# A nanobody against a TerB family protein

The target is a TerB family tellurite resistance protein from a Saprospiraceae bacterium.

Target sequence: MSELKYSYNEFLGLLLIYIAHVDMEFTEDEREMIKNKIGQNALEKVLADFENMSDFQAFQAILSYKGVYYPTTEQKEEIMTDIKKLFLSDHDFSTLEKETYHFLLNMM

Starting nanobody, numbered sequentially: QVQLQESGGGLVQAGGSLRLSCAVSGITVSTTLMYWYRQAPGKQRELVAIIANEEHKSYADSAKGRFTISRDNTKNTVYLQMDNLKPEDTAVYYCNARYDRRQYWGQGTQVTVSS

Structure prediction before any mutation:
Amino acid sequence: MSELKYSYNEFLGLLLIYIAHVDMEFTEDEREMIKNKIGQNALEKVLADFENMSDFQAFQAILSYKGVYYPTTEQKEEIMTDIKKLFLSDHDFSTLEKETYHFLLNMM
Amino acid sequence: QVQLQESGGGLVQAGGSLRLSCAVSGITVSTTLMYWYRQAPGKQRELVAIIANEEHKSYADSAKGRFTISRDNTKNTVYLQMDNLKPEDTAVYYCNARYDRRQYWGQGTQVTVSS
């Protein structure tokens, strides 16, 4: 959809926000980490957009950027590194939430 | 109100097939992440399959090549076709929907595979 013309940082923000909501309640520490990664303006825009998306819409939007932002294994792995930094903050994920997370990563 | 109702379970001989149905109301399956899980006695509930659409499906290793998740958008129903069933597939099978940051579960349907 041409309605979501995200920059790379806005796309990355959507991905990180989605994963944070799939796997655990979105914490202030996670918000701050995302802000430091993508900037306050991008964070505010993407959070506002996310509040009006269903889980399915967020999933579809993330996948729609493959050809632009992560078409190669190397580019996808760079994104995976950012995801690991967010979630290596010492929290075990529930089995159900891990399965949604892994489904997204596999389809990316 | 969101409701999920599984059906189609039963007793089947090993090597046989079953098709499970999950009738959904209160949400639209074509715009929802839909899941099948199963739980055998004394074991943790485990993922079987996920569908977002026909191009985006995933299966647990134990289900690959034997099970197929699908949906009928006009009936608002999700299916699990289970072929070449094994005694290890014996479990209660649950449908699950992820909608509006919440998960919704059906009551489950029993599948029993005899040797």

All structures and binding effects described here are computed predictions rather than measurements.

## CDR3 and the face beside it

Think of p.Gln103Tyr, in CDR3, as a predicted upgrade to binding. Glutamine only rests against target Leu96. Tyrosine keeps that contact and adds hydrogen bonds to the Leu96 backbone and target Thr100, so a ring with a polar tip seems to suit this site. The variant becomes the template, the best design so far, on which further substitutions are made.

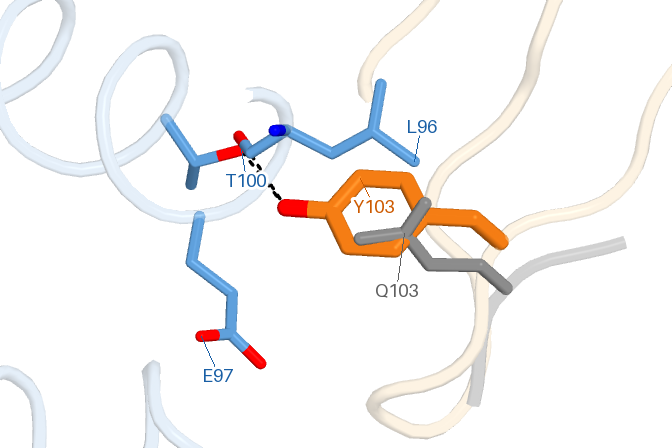
Substitution p.Gln103Tyr, with the old side chain gray, the new one orange, and target Leu96, Glu97 and Thr100 blue. Only one of the repeated predictions is pictured each time, with dashes for its possible hydrogen bonds; the discussion ignores those that don't recur across predictions.

With p.Arg98Glu, p.Arg101Lys and p.Tyr103Phe applied in CDR3, predicted binding is greatly reduced. Both template arginines form salt bridges with target Asp55, but the variant has no reliable pose to compare. Charge repulsion from binder Glu98 is one possible cause.

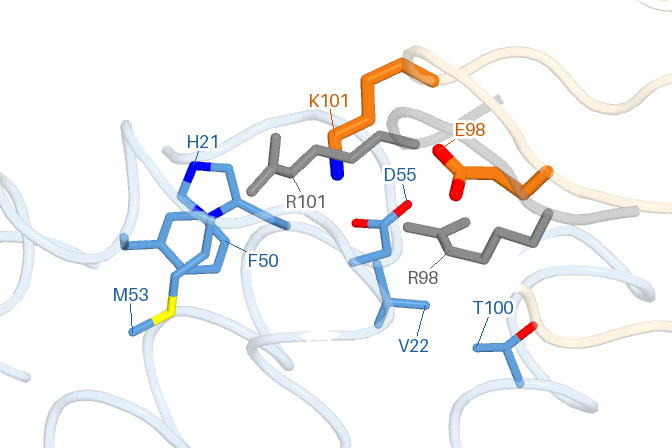
Substitutions p.Arg101Lys and p.Arg98Glu laid onto the template's pose, near target Phe50, Asp55 and Thr100.

The complex between the target and the p.Arg98Ala variant is predicted to be weaker than the template's. Arginine pairs with target Asp55 and lies against target Thr100, whereas alanine only grazes Asp55. This single substitution suggests that the long, positive side chain matters.

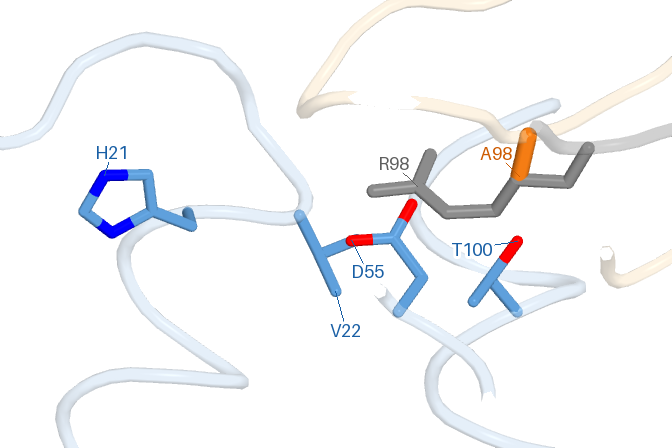
Substitution p.Arg98Ala near target His21, Val22, Asp55 and Thr100.

Probably, p.Tyr35Ser (CDR1), p.Ile50Val (CDR2) and p.Arg98His leave the binder holding the target less tightly in the model. Serine loses the hydrogen bond to target Thr100, while valine touches target Met107 as well as Phe103. Histidine meets target Tyr18 and Asp55 without a salt bridge. The pose also shifts, making the causes hard to separate.

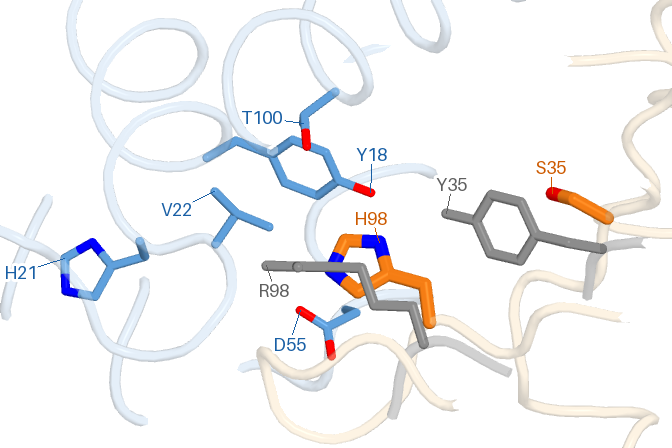
Substitutions p.Arg98His and p.Tyr35Ser near target Tyr18, Asp55 and Thr100.

Think of p.Tyr35Phe with p.Tyr103Arg as a predicted downgrade. Phenylalanine lacks the hydroxyl that bonds to target Thr100. Arginine still reaches target Leu96 and Thr100 but loses the bond to the Leu96 backbone. Either loss could contribute, and the template stays.

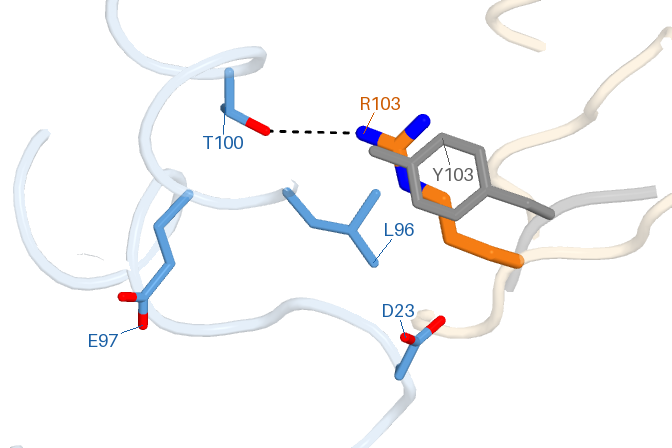
Substitution p.Tyr103Arg near target Asp23, Leu96, Glu97 and Thr100.

With p.Asp100Trp and p.Arg101Tyr applied in CDR3, binding is predicted to be enhanced. Aspartate hardly reaches target Asp55, whereas tryptophan lies on target Met53 and Ser54 and bonds to Asp55 through its own backbone. Tyrosine gives up arginine's salt bridge but covers target Met24, Phe50, Ser54 and Asp55, bonding to the Met53 and Asp55 backbones. Broader packing and one less acid near Asp55 may both help. The pair enters the template.

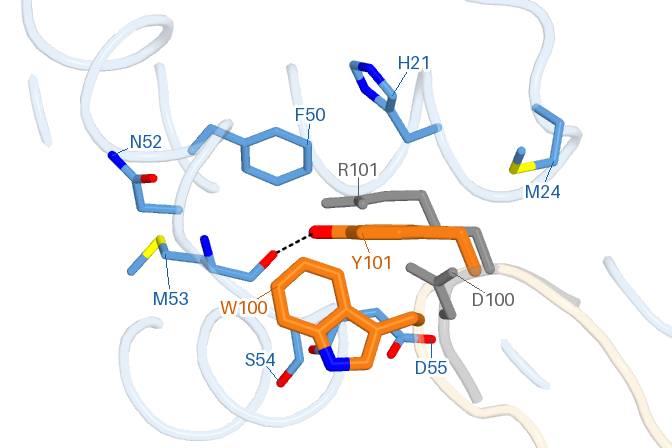
Substitutions p.Arg101Tyr and p.Asp100Trp near target Met24, Phe50, Met53, Ser54 and Asp55.

## Around target Phe56 and Phe103

The complex with the CDR1 variant p.Thr31Ile is predicted to be about as tight as the template's. Both side chains rest on target Phe56, and the extra hydrophobicity brings no evident gain. Threonine stays.

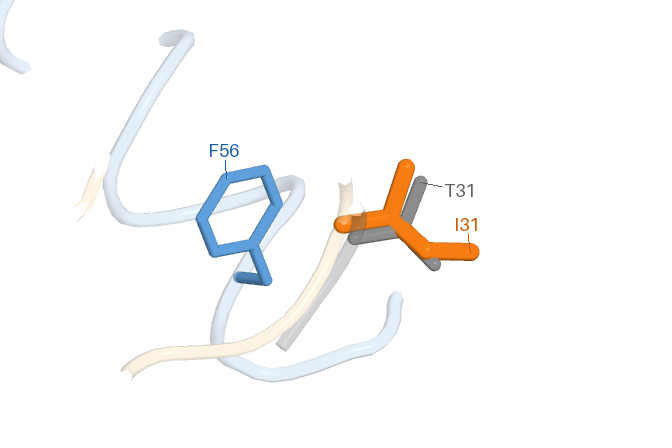
Substitution p.Thr31Ile beside target Phe56.

In the model, p.Ser30Asp (CDR1) and p.Lys57Pro (CDR2) leave the binder holding the target far less tightly. Binder position 30 skims target Phe56 either way, and proline loses lysine's faint contact with target Phe103 and Met107. Elsewhere, binder Thr31, Leu33 and Tyr35 lose contacts with target Phe56, Phe103 and Thr100, respectively. Proline may distort the backbone, but its effect is not isolated.

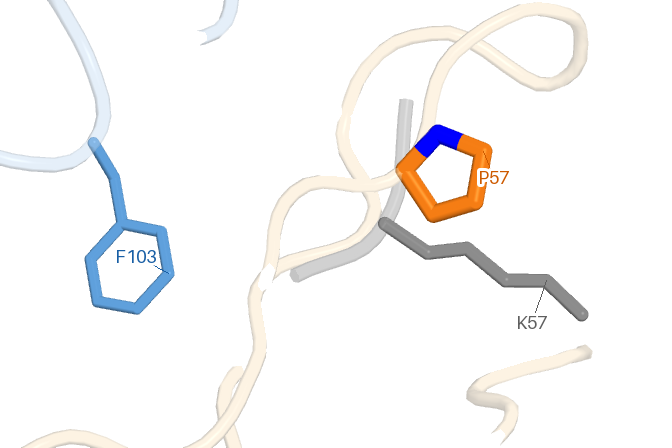
Substitution p.Lys57Pro near target Phe103.

Think of p.Ala52Tyr (CDR2) with p.Tyr103Asn as a large predicted downgrade. In the template, the alanine sits against target Phe59 and Phe103, and the tyrosine bonds to target Leu96 and Thr100. The variant cannot be placed confidently, so crowding by the new ring and asparagine's shorter reach are only possible explanations.

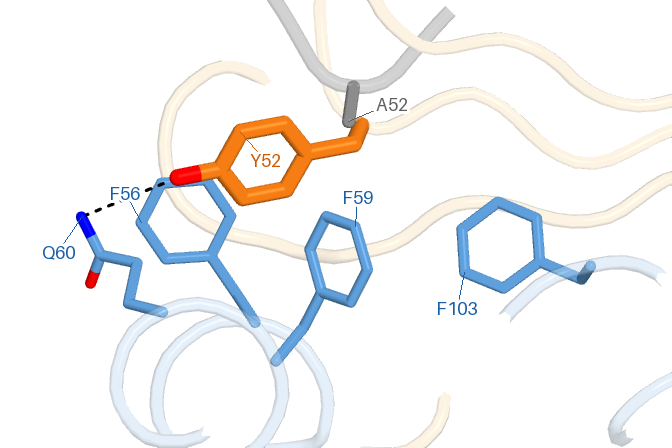
Substitution p.Ala52Tyr near target Phe56, Phe59, Gln60 and Phe103.

With p.Ser30Ile and p.Tyr101Phe applied, predicted binding is roughly maintained. Isoleucine, like serine, only brushes target Phe56. Phenylalanine keeps tyrosine's packing partners and adds target His21, though the bond to the target Met53 backbone disappears. The ring may matter more than its hydroxyl here. The template is unchanged.

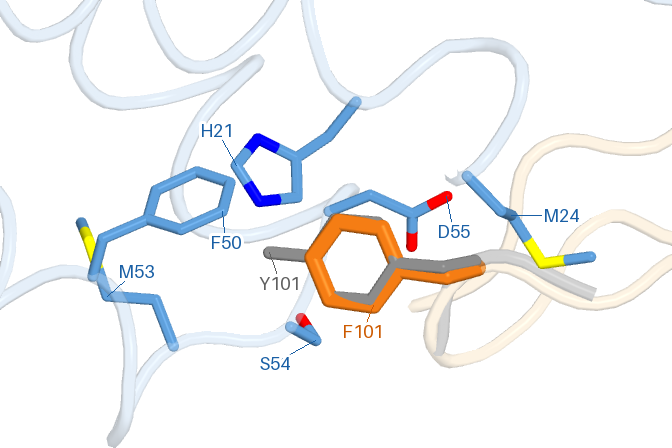
Substitution p.Tyr101Phe near target His21, Met24, Phe50 and Asp55.

The complex with p.Ala52Tyr alone is predicted to be much weaker than the template's. Tyrosine keeps target Phe59 and reaches Phe56 and Leu63, but loses alanine's contact with target Phe103. Binder Tyr103 also loses its bond to the target Leu96 backbone. The ring seems too bulky to let the binder sit as before.

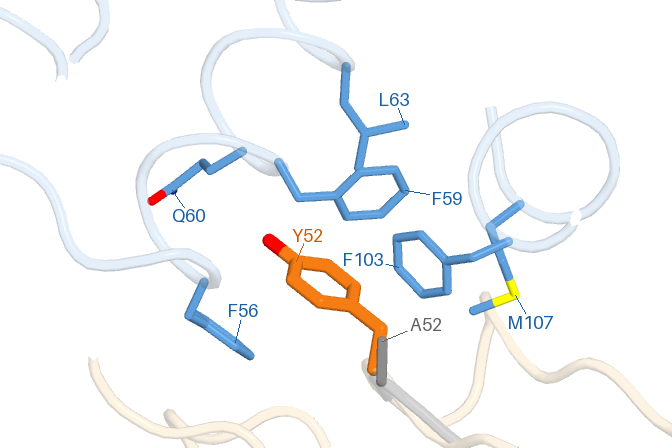
Substitution p.Ala52Tyr among target Phe56, Phe59, Leu63 and Phe103.

## Around target Met53 to Asp55

Probably, p.Tyr99Gln and p.Trp100Tyr in CDR3 leave modelled binding much weaker. Binder position 99 has only marginal contacts with either residue. At position 100, tyrosine keeps target Ser54 but loses tryptophan's contact with target Met53 and its backbone bond to Asp55. Binder Arg98 also loses a bond to the target Val22 backbone, suggesting that the loop settles differently.

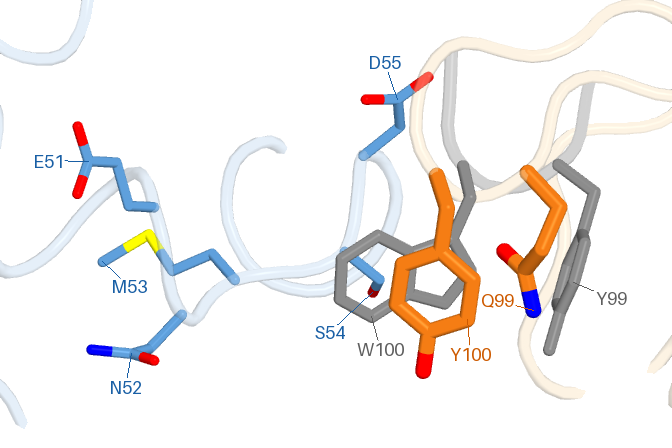
Substitutions p.Trp100Tyr and p.Tyr99Gln near target Met53, Ser54 and Asp55.

Think of p.Tyr101Lys as a predicted downgrade. Lysine still touches target Phe50 and makes hydrogen bonds with Met53 and Asp55, but it no longer packs against target Met24, Ser54 or Asp55. A positive charge apparently cannot replace the ring's broad surface.

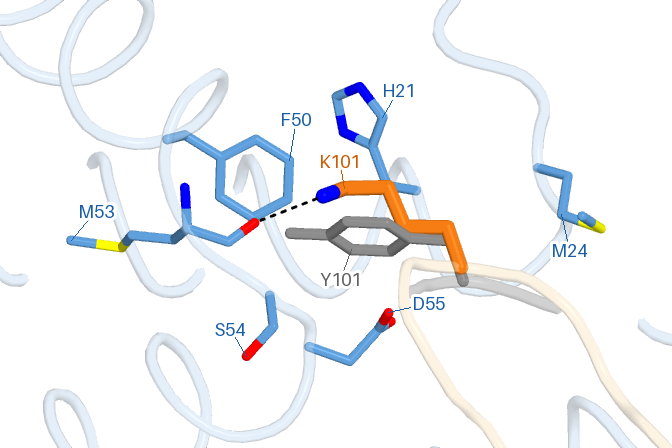
Substitution p.Tyr101Lys near target Met24, Phe50, Met53, Ser54 and Asp55.

With p.Ser58Tyr (CDR2) and p.Tyr101Glu applied, predicted binding falls sharply, and no dependable pose emerges. The small serine that touches target Phe103 becomes bulky, and the ring beside target Asp55 becomes an acid. Crowding, repulsion or both could be responsible.

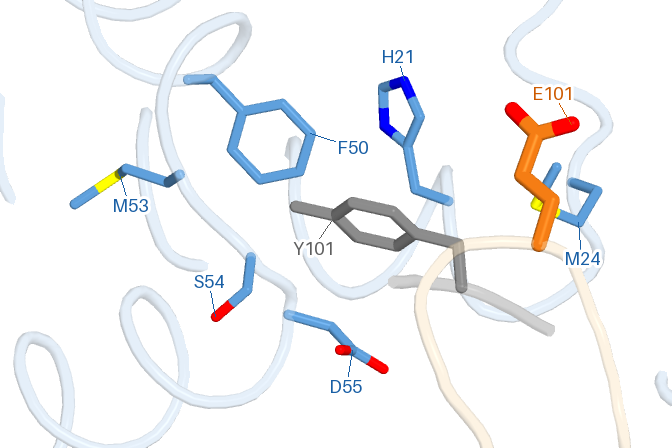
Substitution p.Tyr101Glu laid onto the template's pose, near target Met24, Phe50 and Asp55.

## CDR1 and CDR2 against the target's helices

The complex with p.Thr31Val, p.Ile50Phe and p.Ala52Pro is predicted to be weaker than the template's. Valine keeps threonine's contact with target Phe56. Binder Phe50 now meets target Phe59 and Met107, while proline keeps Phe59 and gains a backbone bond to target Gln60. Binder positions 33, 50 and 52 all lose target Phe103, which may outweigh those gains.

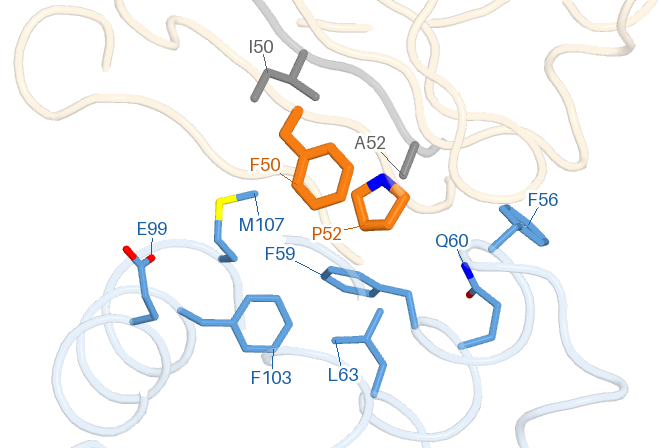
Substitutions p.Ala52Pro and p.Ile50Phe near target Phe59, Gln60, Phe103 and Met107.

In the model, p.Thr31Val, p.Tyr35His and p.Asn53Asp (CDR2) leave the binder holding the target more tightly. Valine stays on target Phe56, histidine loses the bond to target Thr100, and binder position 53 makes no lasting contact before or after. Binder Ala52 gains target Phe56, and binder Tyr103 gains target Glu97. These contacts do not clearly explain the improvement, though they show that the Tyr35 bond is dispensable in this combination. All three substitutions enter the template.

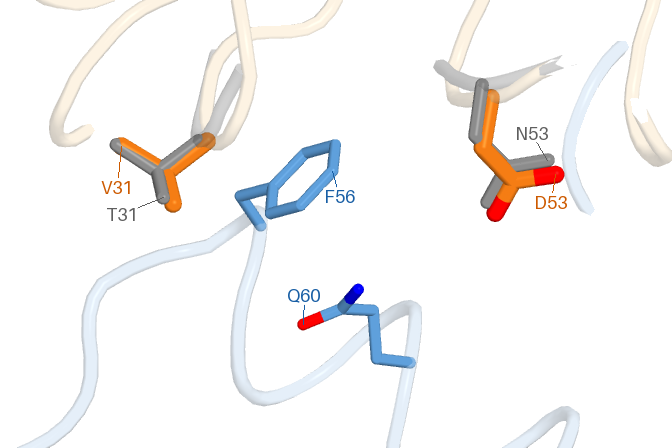
Substitutions p.Thr31Val and p.Asn53Asp near target Phe56 and Gln60.

## CDR3 and target Leu96

Think of p.Val31Pro, p.Trp100Gly and p.Tyr103Phe as a large predicted downgrade. Proline replaces the valine on target Phe56, glycine removes the ring on target Met53 and Ser54, and phenylalanine lacks the hydroxyl for bonding to target Leu96 and Thr100. Without a trustworthy pose, their shares of the loss are unknown.

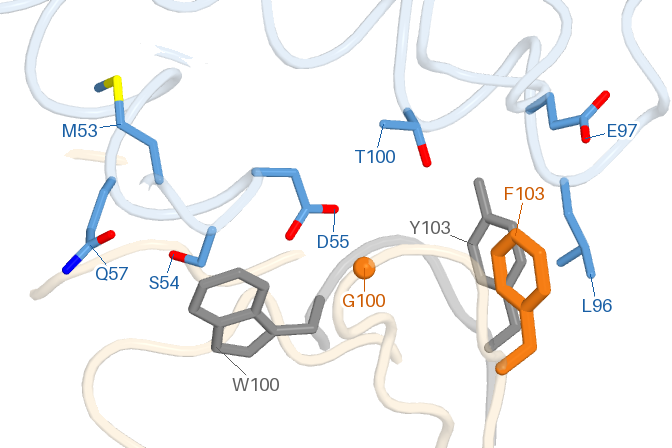
Substitutions p.Tyr103Phe and p.Trp100Gly laid onto the template's pose, near target Met53, Ser54, Leu96 and Thr100.

With p.Tyr103Pro applied, predicted binding is greatly reduced. Tyrosine touches target Leu96 and Glu97 and makes two hydrogen bonds, whereas proline holds no stable contact. Binder framework residues Tyr37 and Trp105 also lose Leu96, so proline may disturb this whole edge of the interface. The template stays.

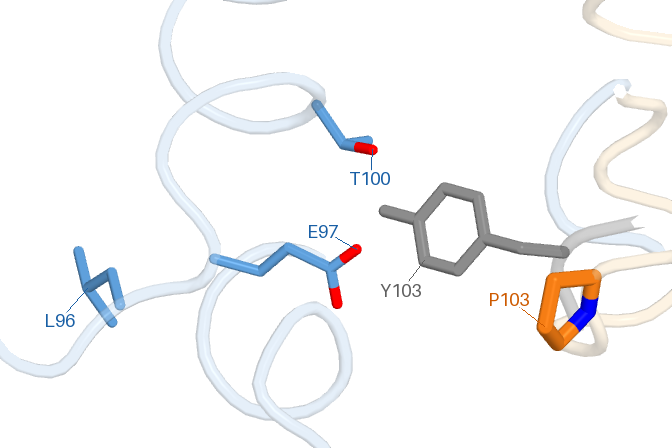
Substitution p.Tyr103Pro near target Leu96, Glu97 and Thr100.

## What the target asks of a binder

The best design carries p.Thr31Val, p.Tyr35His, p.Asn53Asp, p.Asp100Trp, p.Arg101Tyr and p.Gln103Tyr. Its interface is confidently modelled, and it is predicted to bind far better than the starting nanobody.

Final sequence: QVQLQESGGGLVQAGGSLRLSCAVSGITVSVTLMHWYRQAPGKQRELVAIIADEEHKSYADSAKGRFTISRDNTKNTVYLQMDNLKPEDTAVYYCNARYWYRYYWGQGTQVTVSS

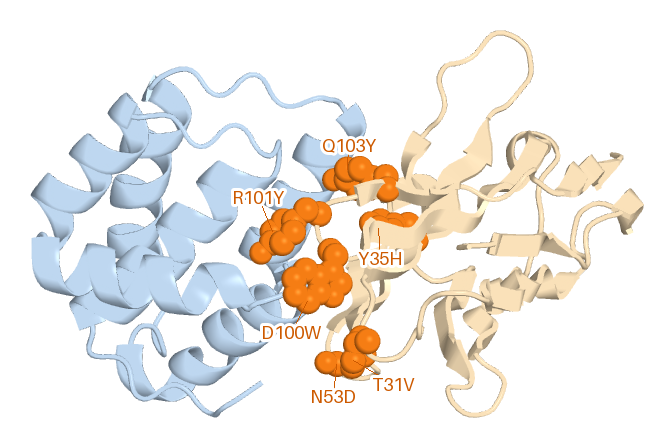
The final complex, with the target pale blue, the binder pale orange, and side chains that differ from the start as orange spheres.

In the binder's CDR3, the predictions favor arginine at 98 to pair with target Asp55, tryptophan at 100 over target Met53 and Ser54, and an aromatic ring at 101 against target Met24 and Phe50. They favor tyrosine at 103, where it both packs and hydrogen-bonds at target Leu96 and Thr100, with framework Tyr37 and Trp105 also resting on Leu96.

Against target Phe56, Phe59 and Phe103, the predictions favor compact side chains. Binder Leu33, Ile50, Ala52 and Ser58 surround target Phe103, while Val31 meets target Phe56 at a position that also tolerates isoleucine.

On the binder, the single substitutions argue against alanine at 98, a bulky ring at 52, lysine at 101 and proline at 103. Acids at 98 or 101, near target Asp55, and prolines at 31, 52 or 57 also look best avoided, although those were tried only alongside other substitutions.